The binder covered a surface of β-strands and neighbouring loops on a membrane-binding protein from Verrucomicrobiota. Aromatic and methionine side chains lay across this surface, with acidic and basic residues among and around them.

Target sequence, possibly a single domain of the protein: MKQLLTFLLCALCLSSCEKQPAEVDFADKDVEMLNEGKEANYKGKPYTGLIRNKHSNGKSAGEYPYQNGKMQGVMKEWWENGQQSAETNFDHGQRHGLNRYWDMKGHQTKEQIYDHDKSISEKHL

Starting minibinder, 64 residues: MSKREGETLQERELRDAEEAKKKALELIKQGKDEEAYKIVDELDGPNPGLLYSMFLKEVEKMMQ

Computed backbone of the complex, before any changes:
Amino acid sequence: MKQLLTFLLCALCLSSCEKQPAEVDFADKDVEMLNEGKEANYKGKPYTGLIRNKHSNGKSAGEYPYQNGKMQGVMKEWWENGQQSAETNFDHGQRHGLNRYWDMKGHQTKEQIYDHDKSISEKHL
Amino acid sequence: MSKREGETLQERELRDAEEAKKKALELIKQGKDEEAYKIVDELDGPNPGLLYSMFLKEVEKMMQ
Repeated sequence: MKQLLTFLLCALCLSSCEKQPAEVDFADKDVEMLNEGKEANYKGKPYTGLIRNKHSNGKSAGEYPYQNGKMQGVMKEWWENGQQSAETNFDHGQRHGLNRYWDMKGHQTKEQIYDHDKSISEKHL
Repeated sequence: MSKREGETLQERELRDAEEAKKKALELIKQGKDEEAYKIVDELDGPNPGLLYSMFLKEVEKMMQ
């Protein structure tokens, strides 16, 4: 009985500390995105990790980092030709810091600085 | 005061995205798929590729 309880506690600890996948595909049926992608759940729980999306040609389309269900860190998007199209900084689901955008030829077209979803500056190039 | 009211841009982005999604879904029902995809593809915002991919997922659900 004591050994079974100890084993169950170890198994429950491993299950309770069950790591979500470090990376999941956007098309995964267990991925749910909310609030225009600012929030994400995995299997009904707030997701922590990286959601990846691919273009139909198999190249990366986007990388969307989440912490405790909210977009956190540097979000990146790419055109089908592999050129980066966006780099957007998030803090707890809100735009915060430098955000940059590029066209398919690699020319930067826009730069924004935000303070928690409040625009500080915007420059079109 | 103006800092808190500065969330007007975010409200516009949400409204524009929702209006565009509704229009695009209606165009899909009419068989005007390319026109629908263009509307969503032209949306501005912090993650335009993600918004497009989320729209495609919704179209798939509608077609079931």

The binder's first helix met the target's loop residues E36, R95 and D117. The loop before its third helix lay against target M75, T88 and F90, and the third helix itself covered target F26, M33 and Y64.

All structures and binding outcomes here were computed predictions, and none was measured. Each mutant was made from, and compared with, the best design so far, called the working design.

## Mutant 1: K3R/P46V

Relative to the start, K3R/P46V gave a poorer predicted binder, which could not be placed reliably on the target. Both positions lay in binder loops. K3 had made no lasting contact, whereas P46 had rested against target F90 and R95 and hydrogen-bonded through its backbone to T88. Loss of the rigid proline was the likelier cause, though it was not tested alone.

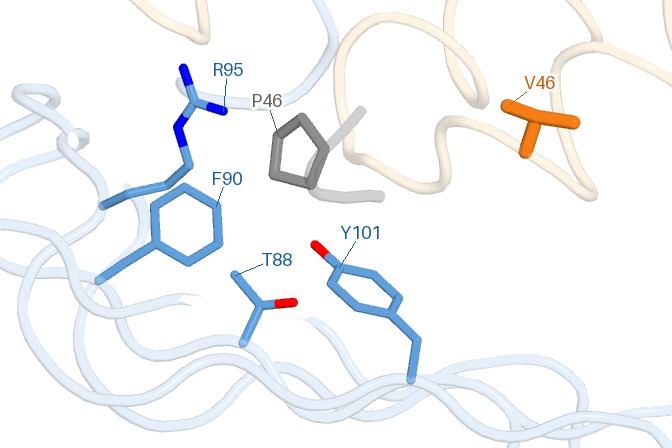
P46V, laid onto the earlier pose near target T88, F90, R95 and Y101, with the old side chain gray, the new one orange and target residues blue. Here and below, any dashes link polar atoms that lie close in one sampled model; the description keeps to bonds found in a majority of the models.

## Mutant 2: L14R/D41M

In mutant L14R/D41M, predicted binding was enhanced. On the binder's first helix, R14 kept leucine's packing against target E36 and added a salt bridge to it and a hydrogen bond to N35. On the second helix, M41 lay against target W79, where aspartate had found no steady partner. Either substitution could have supplied the gain, and both were carried forward.

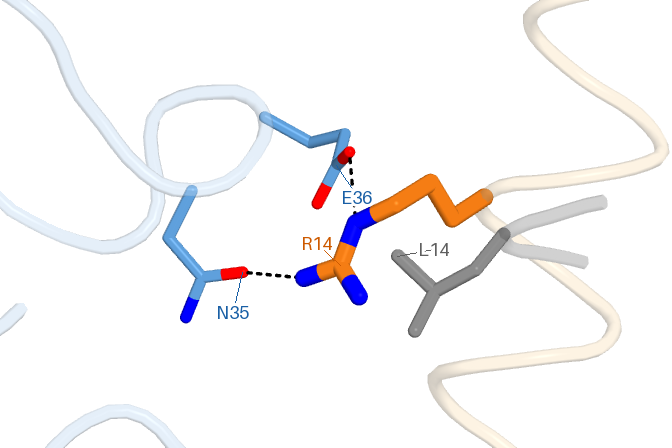
L14R beside target N35 and E36.

## Mutant 3: A17W

A17W made the modelled interaction stronger. The first-helix alanine had made no steady contact, but tryptophan reached target E36 and packed against it. The broad indole ring probably covered surface that a methyl group could not. W17 joined the working design.

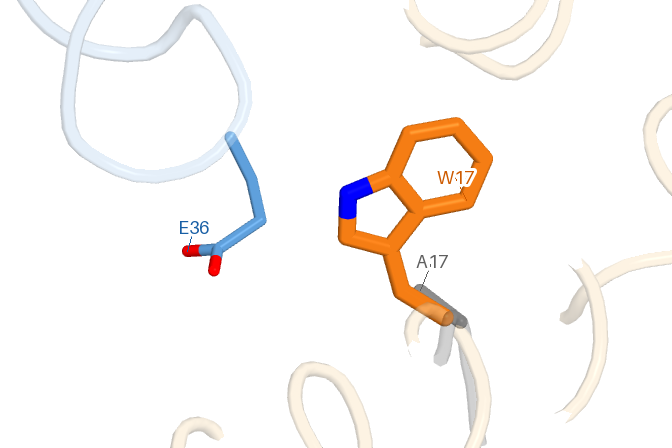
A17W beside target E36.

## Mutant 4: G49Q

The substitution G49Q brought an improvement in predicted binding. Near the start of the third helix, glycine had offered only a backbone hydrogen bond to target E77. Glutamine kept it, packed against E77 and hydrogen-bonded to the backbone of target W78. These additions, and perhaps a steadier helix, could explain the gain. Q49 was retained.

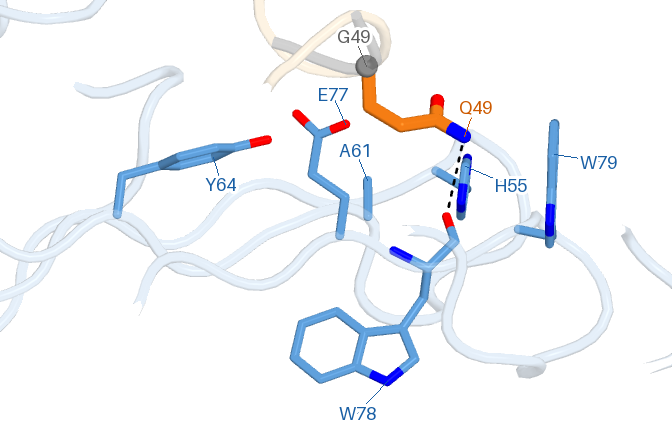
G49Q among target H55, Y64, E77, W78 and W79.

## Mutant 5: L50I

The L50I mutant was predicted to bind about as tightly as the working design. At this third-helix position, both isomers packed against target F26, M33 and Y64 and made a backbone hydrogen bond to E77, while isoleucine exchanged contact with target G37 for N53. The hydrophobic patch apparently accepted either branching pattern. L50 stayed.

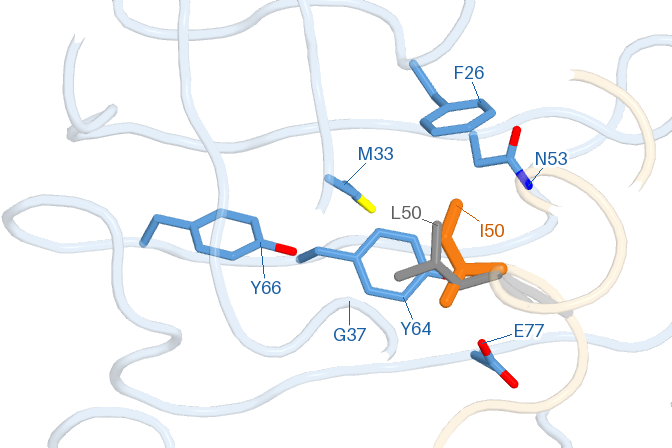
L50I among target F26, M33, G37, N53 and Y64.

## Mutant 6: L51Q/K57L

L51Q/K57L made a poorer predicted binder and was set aside. On the third helix, Q51 preserved leucine's packing against target E36 and added a hydrogen bond to its backbone. Binder L57 still touched target F26 but lacked lysine's hydrogen bond to that residue's backbone. The cost could have come from this lost bond or from greater polarity at position 51.

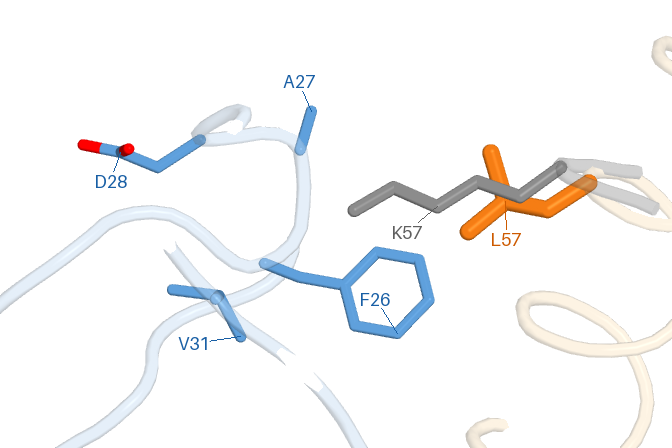
K57L near target F26, A27, D28 and V31.

## Mutant 7: N47Q/P48R

N47Q/P48R made the computed interaction far weaker, leaving no dependable model of the complex. In the working design, loop residue N47 hydrogen-bonded to the backbone of target E36 and packed against M75, while P48, opening the third helix, only grazed target E77. Without new contacts to inspect, the decline could not be assigned, and neither substitution was kept.

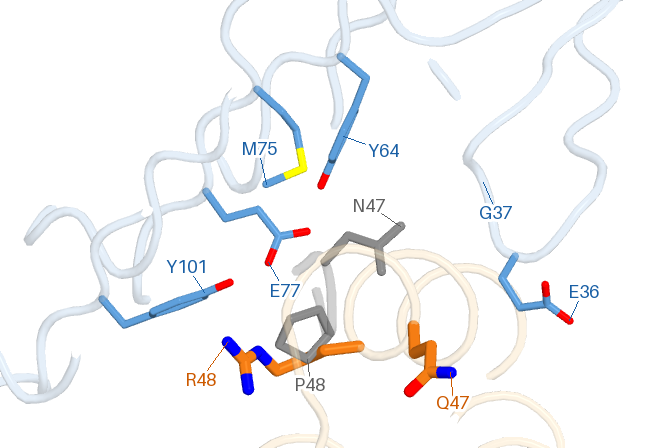
N47Q/P48R, laid onto the earlier pose near target E36, M75 and E77.

## Mutant 8: D44S/N47Q

The paired loop substitutions D44S/N47Q led to a decline in predicted binding. Serine gave up the salt bridge from binder D44 to target K110. Glutamine reproduced asparagine's contacts with target E36 and M75, although fitting its extra methylene may have strained the loop. This mutant alone could not separate the two effects.

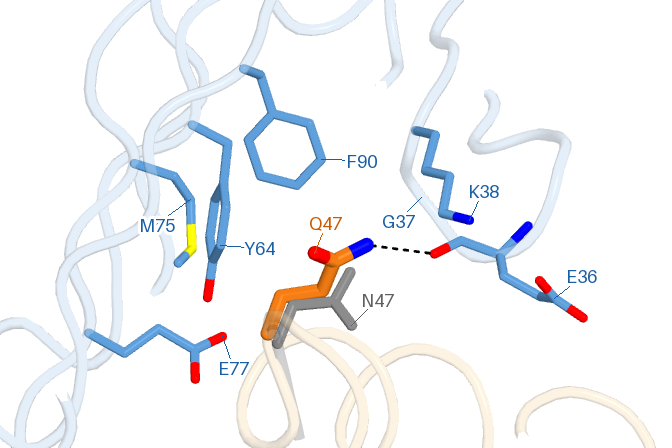
N47Q near target E36, G37, K38 and M75.

## Mutant 9: N47R

With N47R alone, the binder was expected to hold the target more loosely. Arginine maintained the hydrogen bond to the target's E36 backbone and the packing against M75, but also pressed against target K38, bringing two positive charges together. Repulsion, extra length or both plausibly made it a worse fit than the compact, neutral asparagine.

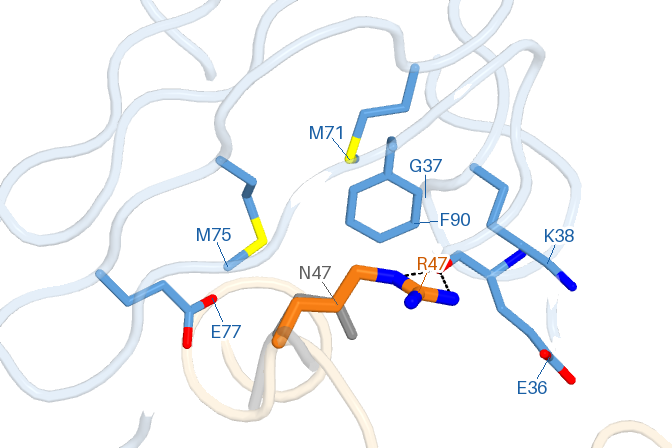
N47R near target E36, K38, M71 and M75.

## Mutant 10: E13H

E13H produced a much poorer predicted binder. The first-helix glutamate had formed a salt bridge with target R95, which histidine scarcely reached, and binder L9 also lost its packing against target Y114. The size of the decline suggested that a negative charge facing this arginine mattered greatly.

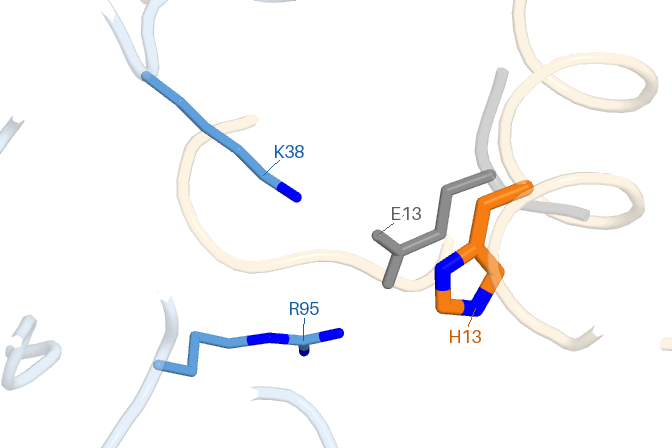
E13H beside target K38 and R95.

## Mutant 11: Q10I/R14K

In mutant Q10I/R14K, predicted binding was essentially preserved. On the first helix, I10 packed against target D117, which glutamine had only brushed. Binder K14 kept the hydrogen bond to target N35 and the salt bridge to E36, without arginine's packing. These small exchanges brought no evident advantage, and the working design stood.

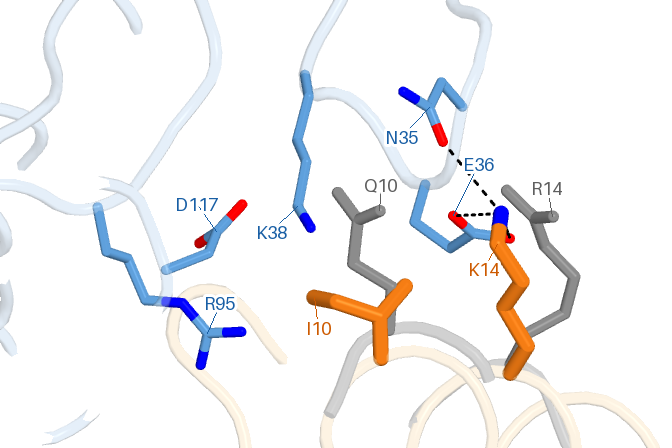
Q10I/R14K near target N35, E36, K38 and D117.

## Mutant 12: Y37L

Y37L weakened the modelled interaction. The second-helix tyrosine had lightly touched target H55 and W79, and leucine made no persistent contact. An aromatic ring may have suited these ring-bearing neighbours better, but such faint contacts did not fully explain the decline.

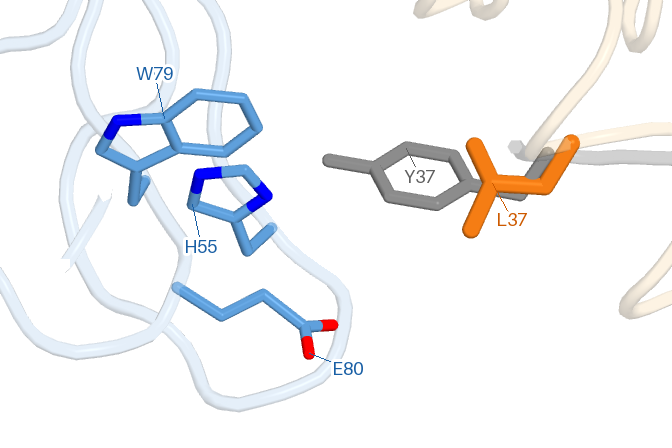
Y37L near target H55, W79 and E80.

## Mutant 13: R14K

Made alone, R14K brought no appreciable change in predicted binding. Here the lysine only skimmed target E36, lacking arginine's salt bridge and its hydrogen bond to target N35. Those polar contacts therefore seemed dispensable, however favorable they looked in the structure. R14 remained.

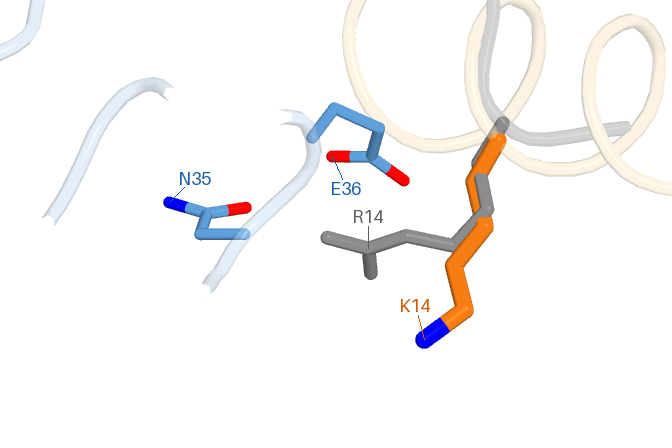
R14K beside target N35 and E36.

## Mutant 14: M41K/N47Y

The M41K/N47Y mutant was a looser predicted binder than the working design. Lysine lost methionine's packing against target W79 and hardly met E80. Binder Y47 hydrogen-bonded to the target backbone at E36 and K38 and spread over M71, M75 and F90, but nearby binder residues D44 and P46 lost contacts with target K110 and T88, respectively. The bulky ring may have displaced its own loop, though the lost methionine could also have been responsible.

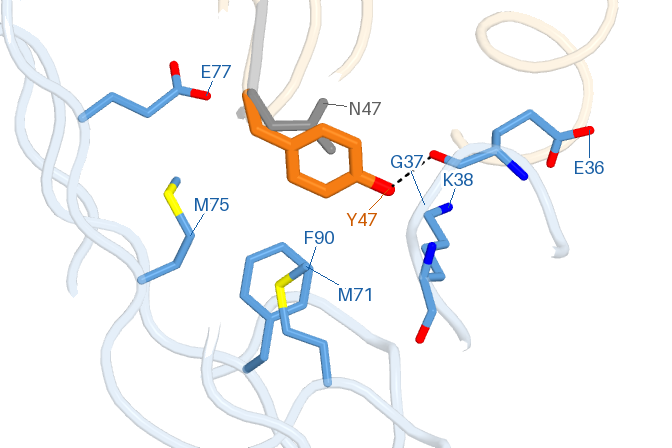
N47Y among target E36, K38, M71, M75 and F90.

## Mutant 15: D44G

D44G gave a roughly equivalent binder in the prediction and was not adopted. Glycine removed the loop's salt bridge to target K110 at no apparent cost. This pointed to N47Q as the likelier liability in D44S/N47Q.

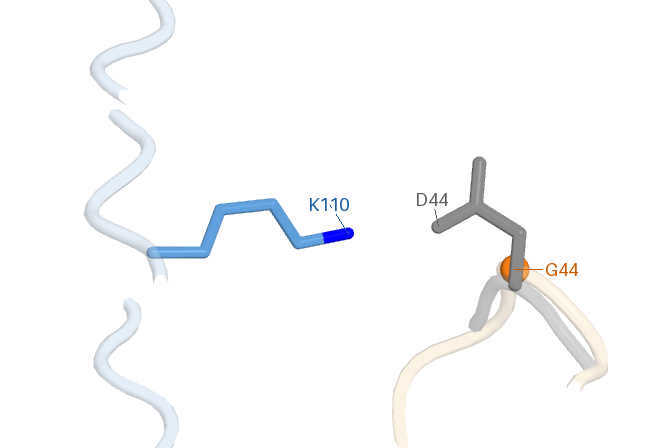
D44G beside target K110.

## Mutant 16: L50S

In mutant L50S, predicted binding was sharply diminished. Serine still touched target M33 and Y64 and made backbone hydrogen bonds to Y64 and E77, but leucine's packing against target F26 and G37 disappeared. Binder M54 also lost contact with that glycine. A small polar side chain presumably underfilled a patch that leucine and isoleucine both covered.

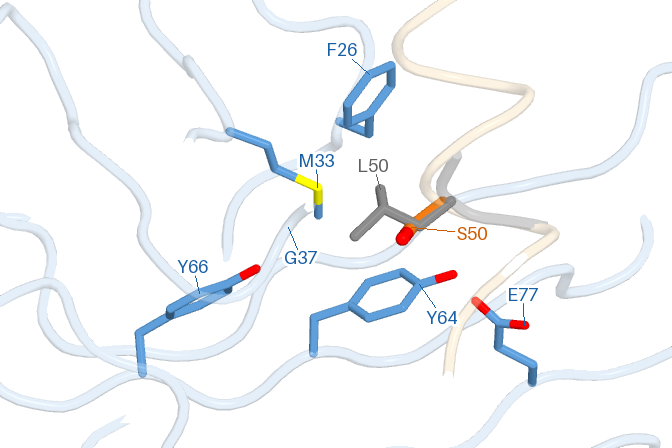
L50S among target F26, M33, G37, Y64 and E77.

## Mutant 17: E13Y/P46Y

E13Y/P46Y made the computed interaction much weaker. Binder Y13 lost the salt bridge to target R95, and Y46 left the proline's seat on target T88, F90 and R95. Hydrogen bonds from binder N47 to target E36 and from binder Q49 to target E77 vanished too. The result agreed with the cost of removing glutamate in E13H, and a disturbed loop may have added to it.

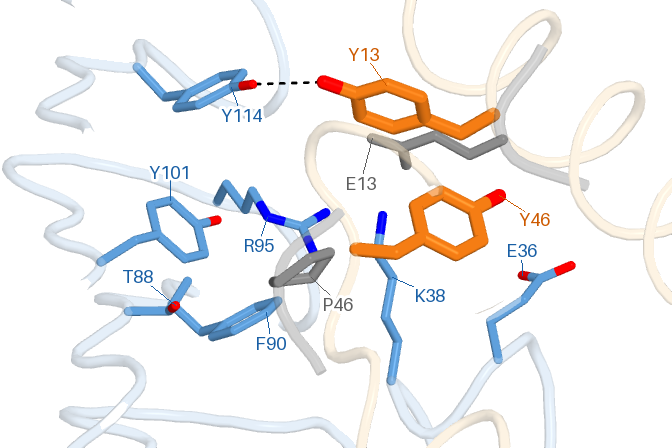
E13Y/P46Y near target K38, T88, F90, R95 and Y101.

## Mutant 18: G45S/P48K

The substitutions G45S/P48K improved predicted binding, and both were kept. In the binder's loop, S45 grazed target Y101 much as glycine had. Binder K48 formed a backbone hydrogen bond to target E77, which proline had only brushed. Proline lacks an amide hydrogen, so replacing it plausibly gave the carboxylate another donor at the helix's start, although neither substitution was tested alone.

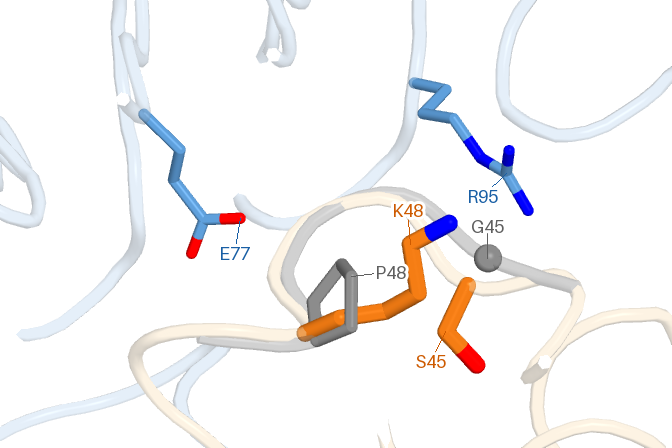
G45S/P48K near target E77 and R95.

## The final design and the target's preferences

The best design overall combined L14R/A17W/D41M/G45S/P48K/G49Q. Its predicted binding was far better than that of the start, and its interface was modelled with confidence.

Final sequence: MSKREGETLQERERRDWEEAKKKALELIKQGKDEEAYKIVMELDSPNKQLLYSMFLKEVEKMMQ

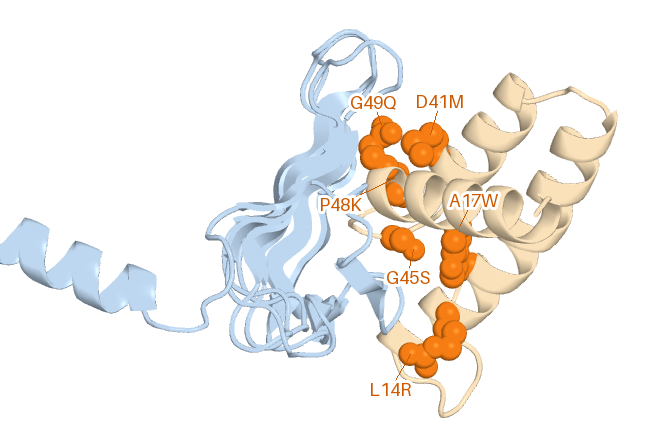
The whole final complex, with the target pale blue, the binder pale orange and side chains that differ from the start as orange spheres.

The predictions favored a binder with glutamate at position 13, facing target R95, and a branched hydrophobic residue at 50, against target F26, M33 and Y64. They also favored tryptophan at 17, glutamine at 49 and tyrosine over leucine at 37. The binder pairs R14/M41 and S45/K48 each helped, the latter leaving the backbone of positions 48 to 50 hydrogen-bonded to target E77. The salt bridges from binder positions 14 and 44 appeared optional.

The substitutions to avoid, by these predictions, were above all those that removed the acid at 13 or put a small polar residue at 50. In the binder's loop, every mutant that enlarged N47 or replaced P46 fared worse, though only N47R was tested singly, so a compact asparagine and proline remained the favored choices there.